Side-chain recognition between a nanobody and an EthD domain protein

The starting design is a nanobody that sits against a helical face of an EthD domain-containing protein from Mesorhizobium sp. 131-2-1. All structures and effects on binding described here are computed, not measured.

Target sequence: MAKMLVIYKTPADPEAFDRHYFEVHVPLAKKLPGLRRYDISRRPIIKRSAGEMPYLVGTLYFDSLADMQSAFATEIGIACAADRRILAPGDDDLTMLLFDVDEV

Starting nanobody: QVQLQESGGGLVQAGGSLRLSCAVSGSTFIAVRDGWYRQAPGKQREFVASIFRNGITIYRDSVKGRFTISRDNAKNTVYLQMNSLKPEDTAVYYCNALFLVSPDGERVKEYWGQGTQVTVSS

Computed backbone of the complex, before any changes:
Amino acid sequence: MAKMLVIYKTPADPEAFDRHYFEVHVPLAKKLPGLRRYDISRRPIIKRSAGEMPYLVGTLYFDSLADMQSAFATEIGIACAADRRILAPGDDDLTMLLFDVDEV
Amino acid sequence: QVQLQESGGGLVQAGGSLRLSCAVSGSTFIAVRDGWYRQAPGKQREFVASIFRNGITIYRDSVKGRFTISRDNAKNTVYLQMNSLKPEDTAVYYCNALFLVSPDGERVKEYWGQGTQVTVSS
């Protein structure tokens, strides 16, 4: 199993972010080939460390890192990445982590 | 220079139909995503429909089944067929296009049309 963890910082206009995220981004991302699950953080997020509070944490689940990379090479994957730039225009507006998962 | 021009708006009675067009000029490339948004007076702009380069479509729930987005790649034109129109569909309709503008895929450019008025009377 692999995860894509997407951590958004507080956007300049949170209401506009939410409208776009739920009306456009989520429906698009749900069409990714090989996507097994997609969930988001519920507010409030409890942060037990220093630093900036995340606004929204999204997690996308795939069978493997290879399947995830293949999905993002498709036309839907390209569109998702492009749409993410609407949500997070600056390089510092989000953190994105892609990794295989081991059960411990 | 990429430019988007809407047409086909007007006044129509409830239950009627209109077809909006959005002509894309200044580019030989097909947008990654084309879309329609609308804004009523005093309201926030809202998503209506999108069509992607591979033909997949997404609709706002309130228009699903009544509106159809399509694209003619040869004419580089996007359409919104609006059937069973209701007074609450009254708004200025904007077309929108999202292009990739870098070879690495990291940069995008969003273009908006000027808008076309749709008025649905009871």

Numbering is sequential along each chain, without an antibody scheme. All three binding loops (CDR1 to CDR3) and part of the framework meet the target. Binder residues Phe47, Phe52, Ile58 and Leu98 cover a largely nonpolar surface, while Arg33, Arg53, Arg60 and Glu106 form salt bridges with target Asp83, Glu75, Glu23 and Arg85, respectively. Each variant is made from, and compared with, the best binder so far, called the parent sequence.

1. Lysine stands in place of Arg53, a CDR2 residue that lies against target Glu75 and pairs with its charge. Following this swap, the complex is predicted to be less stable. Lysine only grazes Glu75, suggesting that positive charge is insufficient without arginine's reach and broad guanidinium group.

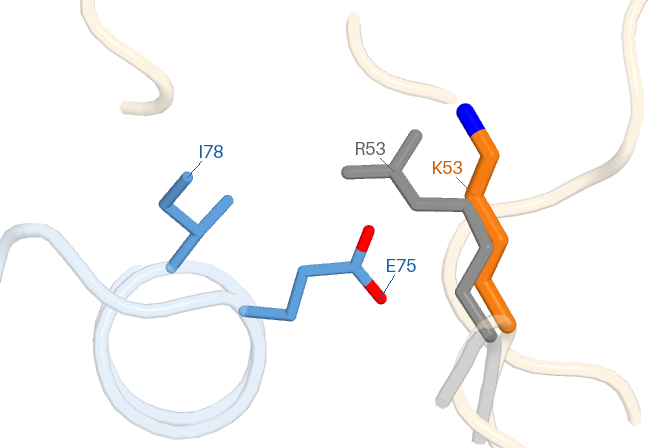
Lysine in place of Arg53 near target Glu75 and Ile78, with the old side chain gray, the new one orange and target residues blue. Each close-up shows one of several predicted models, with close polar atoms joined by dashes; some don't hold up in repeat predictions, and the text doesn't count them.

2. This variant has alanine in place of Arg33, aspartate in place of Asn54 and tyrosine in place of Glu110, residues that met target Asp83, Glu75 and Ile86, respectively. After these swaps, predicted affinity is far lower. No reliable pose emerges, and the effect of removing a salt bridge cannot be separated from the other changes.

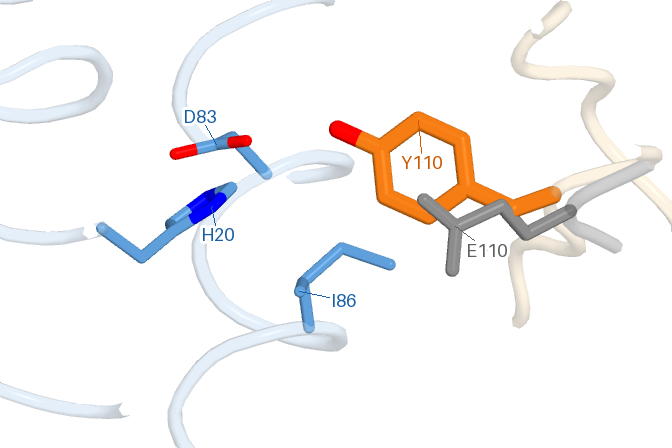
Tyrosine in place of Glu110, overlaid on the parent's pose near target His20, Asp83 and Ile86.

3. Alanine in place of Leu98 shortens a CDR3 side chain resting on target Ala82 and Ile86. Relative to the parent sequence, the swap seems to disfavor complex formation in the model. Alanine scarcely reaches Ile86, and binder Glu110 loses its packing there too, so leucine probably fills space that a methyl group cannot.

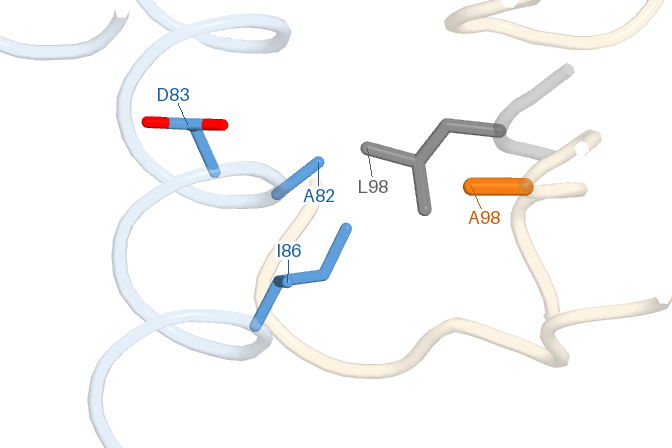
Alanine in place of Leu98, with target Ala82, Asp83 and Ile86.

4. Leucine in place of Ile58 moves a branch in the CDR2 side chain covering target Pro27, Leu28 and Lys31. Following the swap, the modelled complex is more stable, and this variant becomes the parent sequence. Leucine touches the same residues, so the gain may reflect a subtler match of shape.

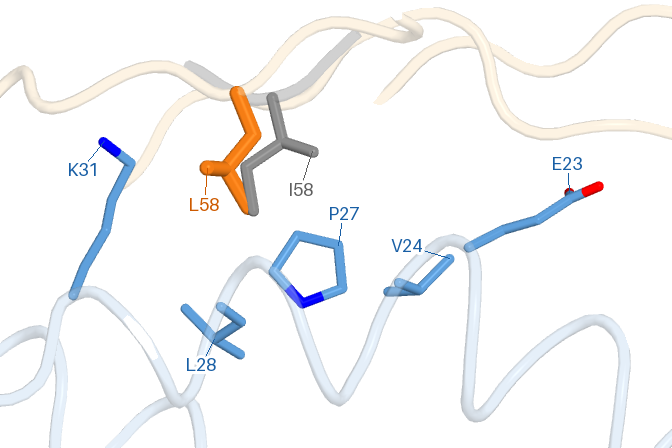
Leucine in place of Ile58, with target Pro27, Leu28 and Lys31.

5. Tyrosine in place of Glu110, which lies against target Ile86, now appears alone. After this swap, computed affinity is much lower, and the binder cannot be placed with confidence. The ring may be too bulky or the charge may matter; either way, this swap could account for the loss in variant 2.

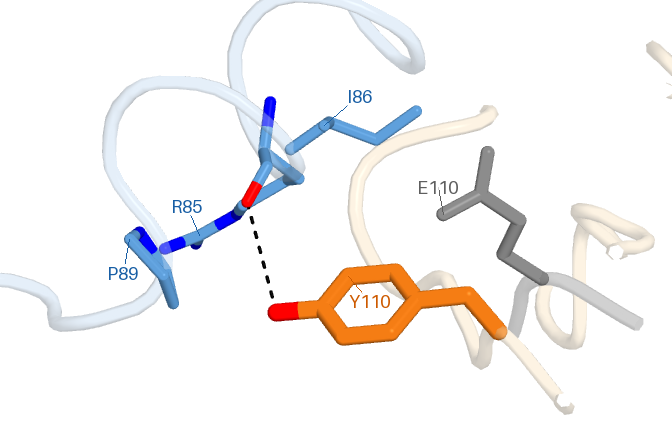
Tyrosine in place of Glu110, with target Arg85, Ile86 and Pro89.

6. Tyrosine in place of Phe52 adds a hydroxyl to a CDR2 ring contacting target Leu28, Ile76 and Ala79. Relative to the parent sequence, this is predicted to favor complex formation, and it is carried forward. The ring keeps Leu28 and Ala79 but leaves Ile76, while binder Leu100 settles onto target Ile78. A small shift in seating may explain the gain, since no new hydrogen bond appears.

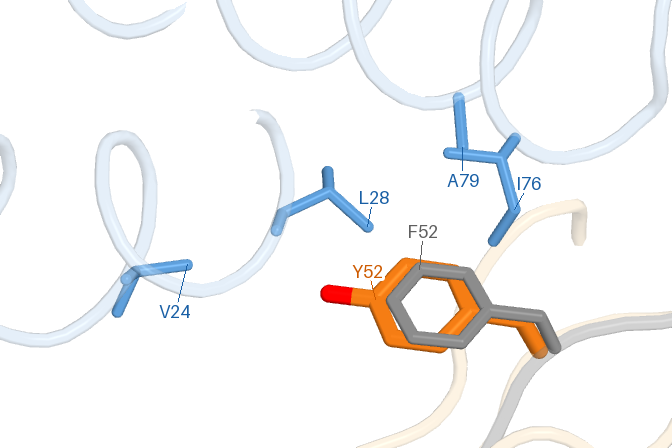
Tyrosine in place of Phe52, with target Leu28, Ile76 and Ala79.

7. Isoleucine in place of Arg33 accompanies serine in place of Asp104 and tyrosine in place of Gly105. Arginine paired with target Asp83, aspartate brushed target Ile78 and Ala81, and glycine shared a backbone hydrogen bond with target Ala82. Following the swaps, the predicted complex is far less stable. Isoleucine touches Asp83 and tyrosine touches Ala81, while serine has no steady partner. This packing apparently cannot repay the lost polar bonds and the reduced contact at binder Leu58 and Leu100.

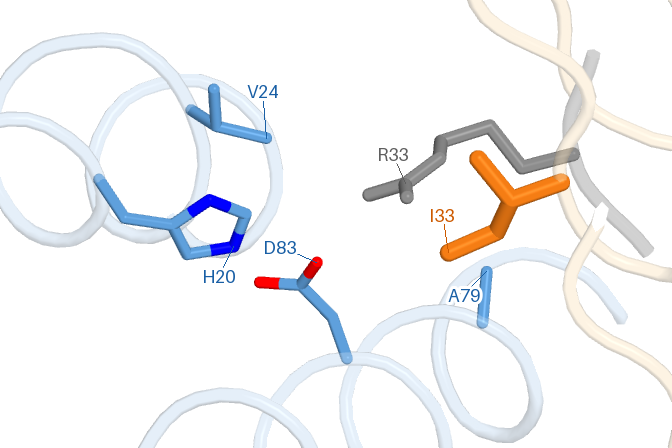
Isoleucine in place of Arg33, with target His20, Ala79 and Asp83.

8. Lysines stand in place of Arg33 and Arg53, the partners of target Asp83 and Glu75, with valine in place of Leu58, which covered target Pro27, Leu28 and Lys31. After these swaps, expected affinity is far lower. There is no dependable pose to interpret, but preserving charge and nonpolar character is evidently not enough.

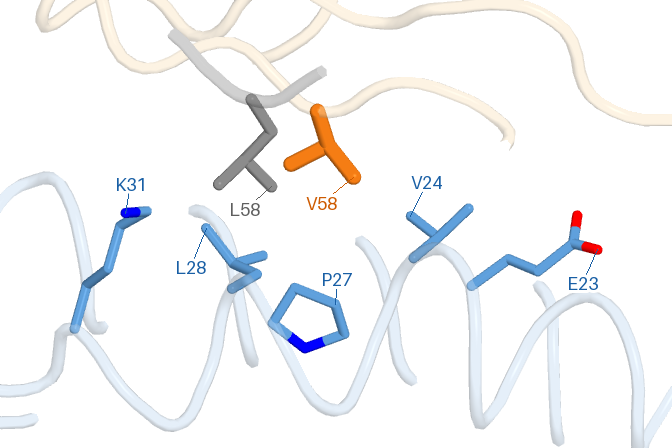
Valine in place of Leu58, with target Pro27, Leu28 and Lys31.

9. Aspartate in place of Asn54 puts a negative charge on a residue touching target Glu75. In the model, this seems to leave complex formation about unaffected, and the parent sequence stays. The contact persists despite the like charges, perhaps because solvent screens them.

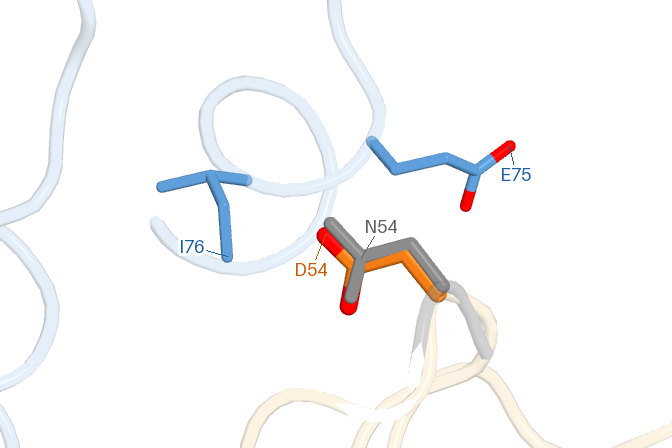
Aspartate in place of Asn54, with target Glu75 and Ile76.

10. Histidine in place of Arg53 and isoleucine in place of Asn54 alter both partners of target Glu75, while valine in place of Leu58 alters the cover over target Pro27, Leu28 and Lys31. Following the swaps, the computed complex is much less stable. Histidine hydrogen-bonds to Glu75, isoleucine also reaches target Ile76, and valine retains only Pro27. The lost salt bridge and packing probably outweigh the contacts gained here and elsewhere.

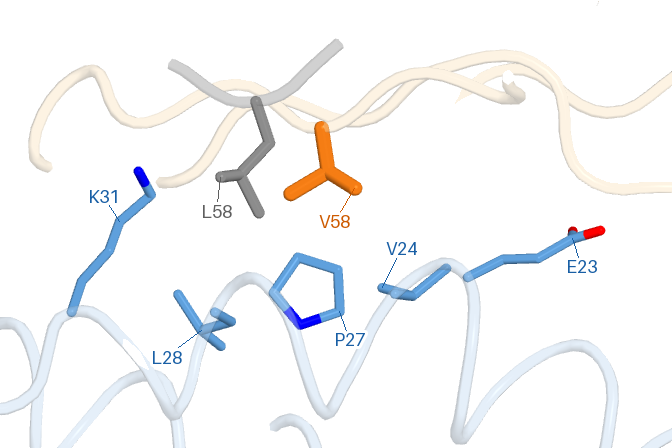
Valine in place of Leu58, beside target Val24, Pro27, Leu28 and Lys31.

11. Serine in place of Arg53 comes with alanine in place of Gly105 and phenylalanine in place of Arg107. The originals respectively paired with target Glu75, bonded to the backbone of target Ala82 and sat near the like charge of target Arg85. After the swaps, predicted affinity is far lower. The pose is uncertain, and any relief of repulsion appears insufficient to offset the other changes.

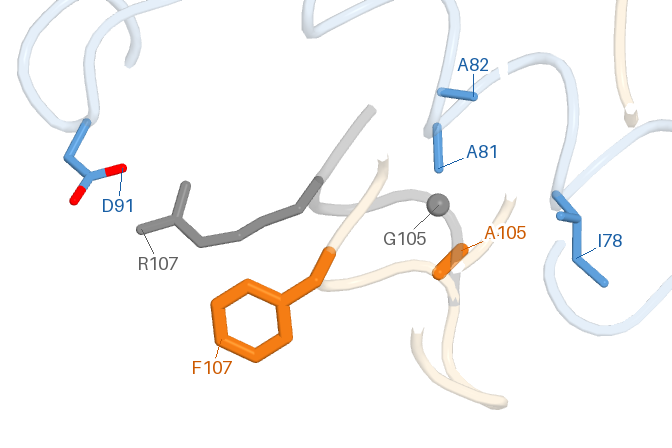
Alanine in place of Gly105 and phenylalanine in place of Arg107, with target Ala81, Ala82 and Asp91.

12. Tyrosines stand in place of Arg53 and Leu58, with glutamine in place of Thr57. Arginine paired with target Glu75, leucine covered the patch around target Leu28, and threonine skimmed target Lys31. Relative to the parent sequence, the swaps are predicted to strongly disfavor complex formation. Crowding by the rings is plausible, but no trustworthy pose is available to show it.

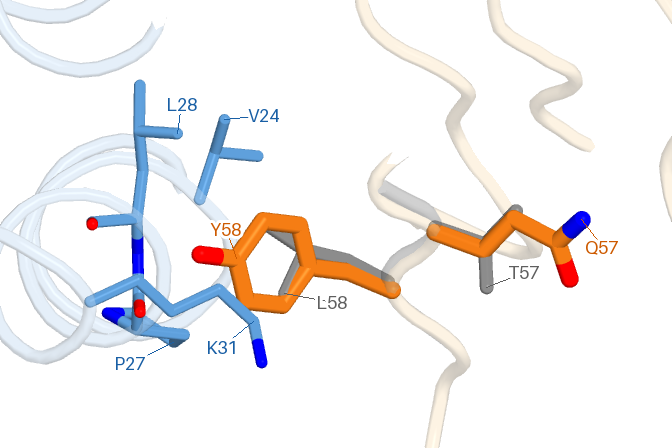
Tyrosine in place of Leu58 and glutamine in place of Thr57, overlaid on the parent's pose near target Pro27, Leu28 and Lys31.

13. Proline stands in place of Leu100, the CDR3 residue resting on target Ile78. Following this swap, the modelled complex is far less stable. Proline makes no lasting contact, and binder Glu106 loses both its salt bridge and its backbone hydrogen bond to target Arg85. Proline's constrained backbone probably reshapes the loop.

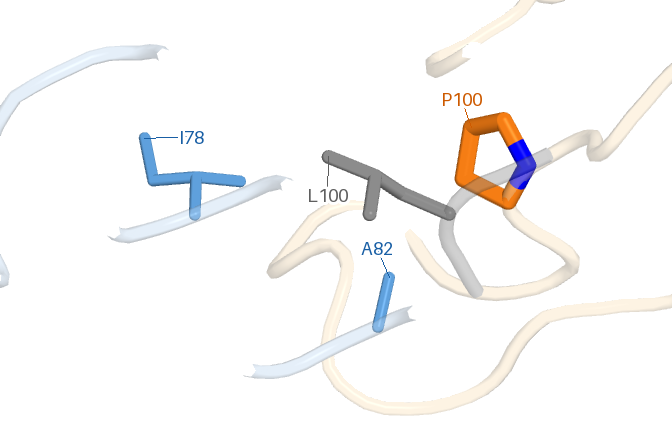
Proline in place of Leu100, with target Ile78 and Ala82.

14. Isoleucine in place of Arg53, the partner of target Glu75, joins methionine in place of Leu100 and serine in place of Asp104. Leucine rested on target Ile78, and aspartate brushed it and target Ala81. After the swaps, computed affinity is much lower. Without a reliable pose, the missing salt bridge is only a likely contributor.

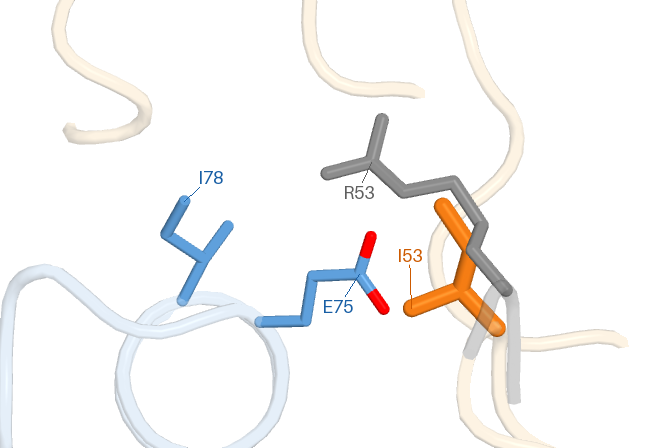
Isoleucine in place of Arg53, with target Glu75 and Ile78.

15. This variant has tyrosine in place of Asn54, leucine in place of Pro103 and lysine in place of Arg107, which respectively touched target Glu75, grazed target Ile78 and lay near target Arg85. In the model, the combination seems to strongly disfavor complex formation. Tyrosine keeps Glu75, but the other two lack steady contacts and binder Leu100 leaves Ile78, suggesting a displaced CDR3.

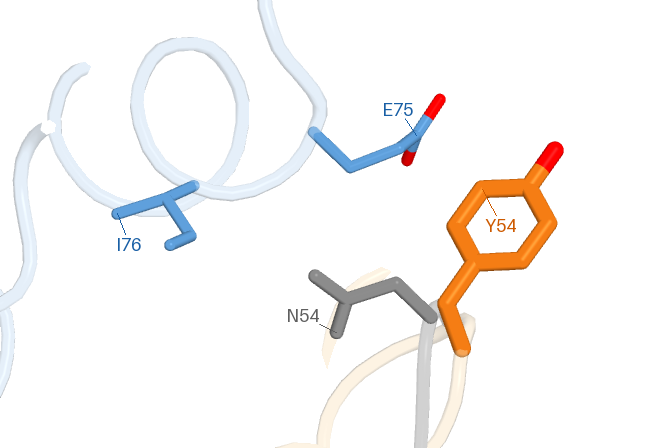
Tyrosine in place of Asn54, with target Glu75 and Ile76.

16. Alanine in place of Ile56 accompanies leucine in place of Val101 and aspartate in place of Glu106. Isoleucine lay against target Lys31 and Ile76, valine had no steady partner, and glutamate held target Arg85. Following the swaps, the predicted complex is more stable, and all three enter the parent sequence. Aspartate preserves the salt bridge and backbone hydrogen bond, alanine makes only glancing contact, and leucine has no steady partner either. These contacts do not explain the gain, and no single swap can be credited.

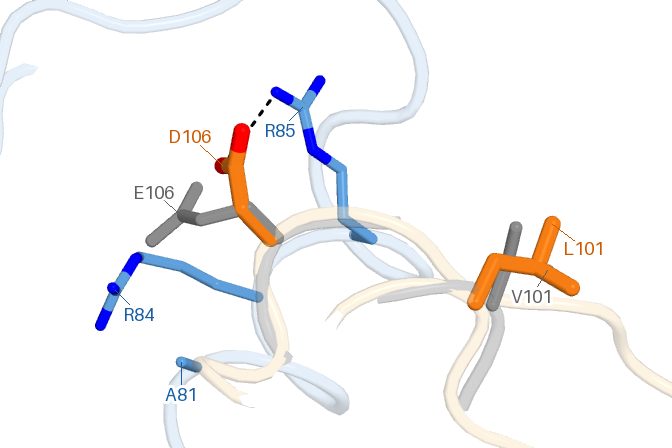
Aspartate in place of Glu106 and leucine in place of Val101, with target Ala81, Arg84 and Arg85.

17. Asparagine in place of Arg53 gives target Glu75 a neutral polar neighbor instead of a charged partner. After this swap, expected affinity is far lower. Asparagine hardly reaches Glu75, and a new backbone hydrogen bond between binder Asn54 and that glutamate apparently cannot replace the salt bridge and packing.

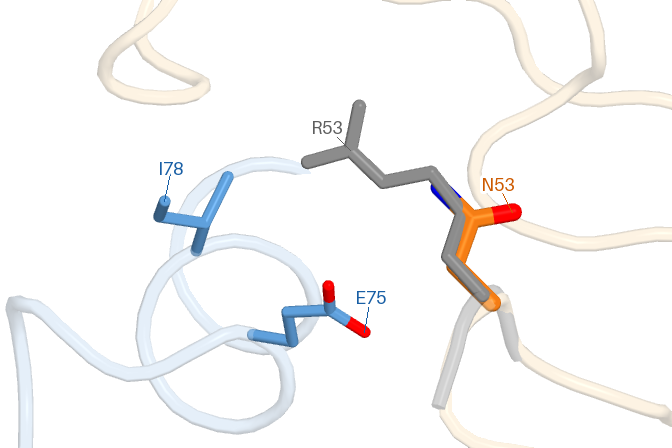
Asparagine in place of Arg53, with target Glu75 and Ile78.

18. Arginine stands in place of Pro103, which lightly touches target Ile78. Relative to the parent sequence, this is predicted to leave complex formation essentially unaffected, and it is not kept. Arginine's contact is equally faint, suggesting a peripheral position with room to spare.

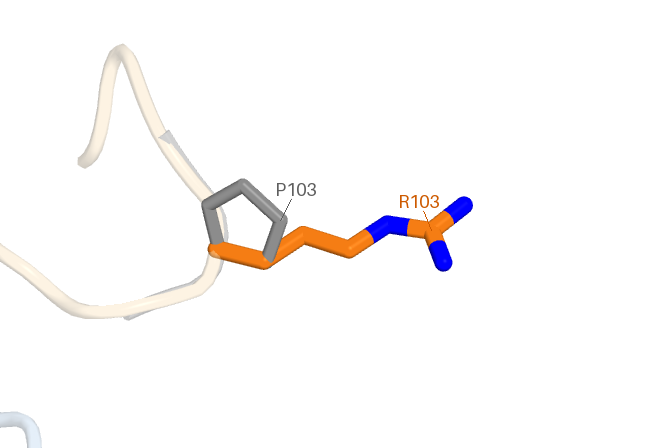
Arginine in place of Pro103, with no target residue near enough to draw.

The best design overall is variant 16, which carries Tyr52, Ala56, Leu58, Leu101 and Asp106. It has a confidently modelled interface and is predicted to bind far better than the starting design.

Final sequence: QVQLQESGGGLVQAGGSLRLSCAVSGSTFIAVRDGWYRQAPGKQREFVASIYRNGATLYRDSVKGRFTISRDNAKNTVYLQMNSLKPEDTAVYYCNALFLLSPDGDRVKEYWGQGTQVTVSS

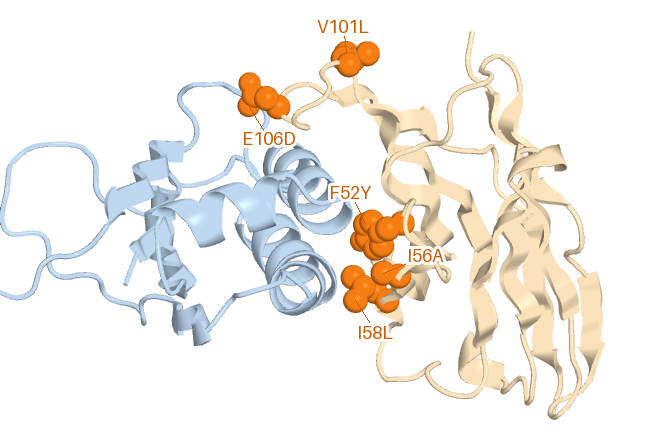
The final complex, with the target pale blue, the binder pale orange and side chains that differ from the start as orange spheres.

The predictions favor a binder that covers the target's nonpolar helical surface and pairs with the surrounding charges. Arginine at binder position 53, facing target Glu75, is the clearest preference, since even lysine falls short. Binder Arg33 opposite target Asp83 and Gly105 against target Ala82 also look worth keeping, although both change only alongside other swaps. An acidic residue at binder position 106 holds target Arg85.

For packing, the predictions favor tyrosine at binder position 52 and leucines at 58, 98 and 100. The framework contacts of Phe47 and Arg60 persist but are untested, while binder position 54 tolerates aspartate and 103 tolerates arginine. The changes to avoid in the binder are replacing Arg53, trimming Leu98 to alanine, and placing proline at 100 or tyrosine at 110.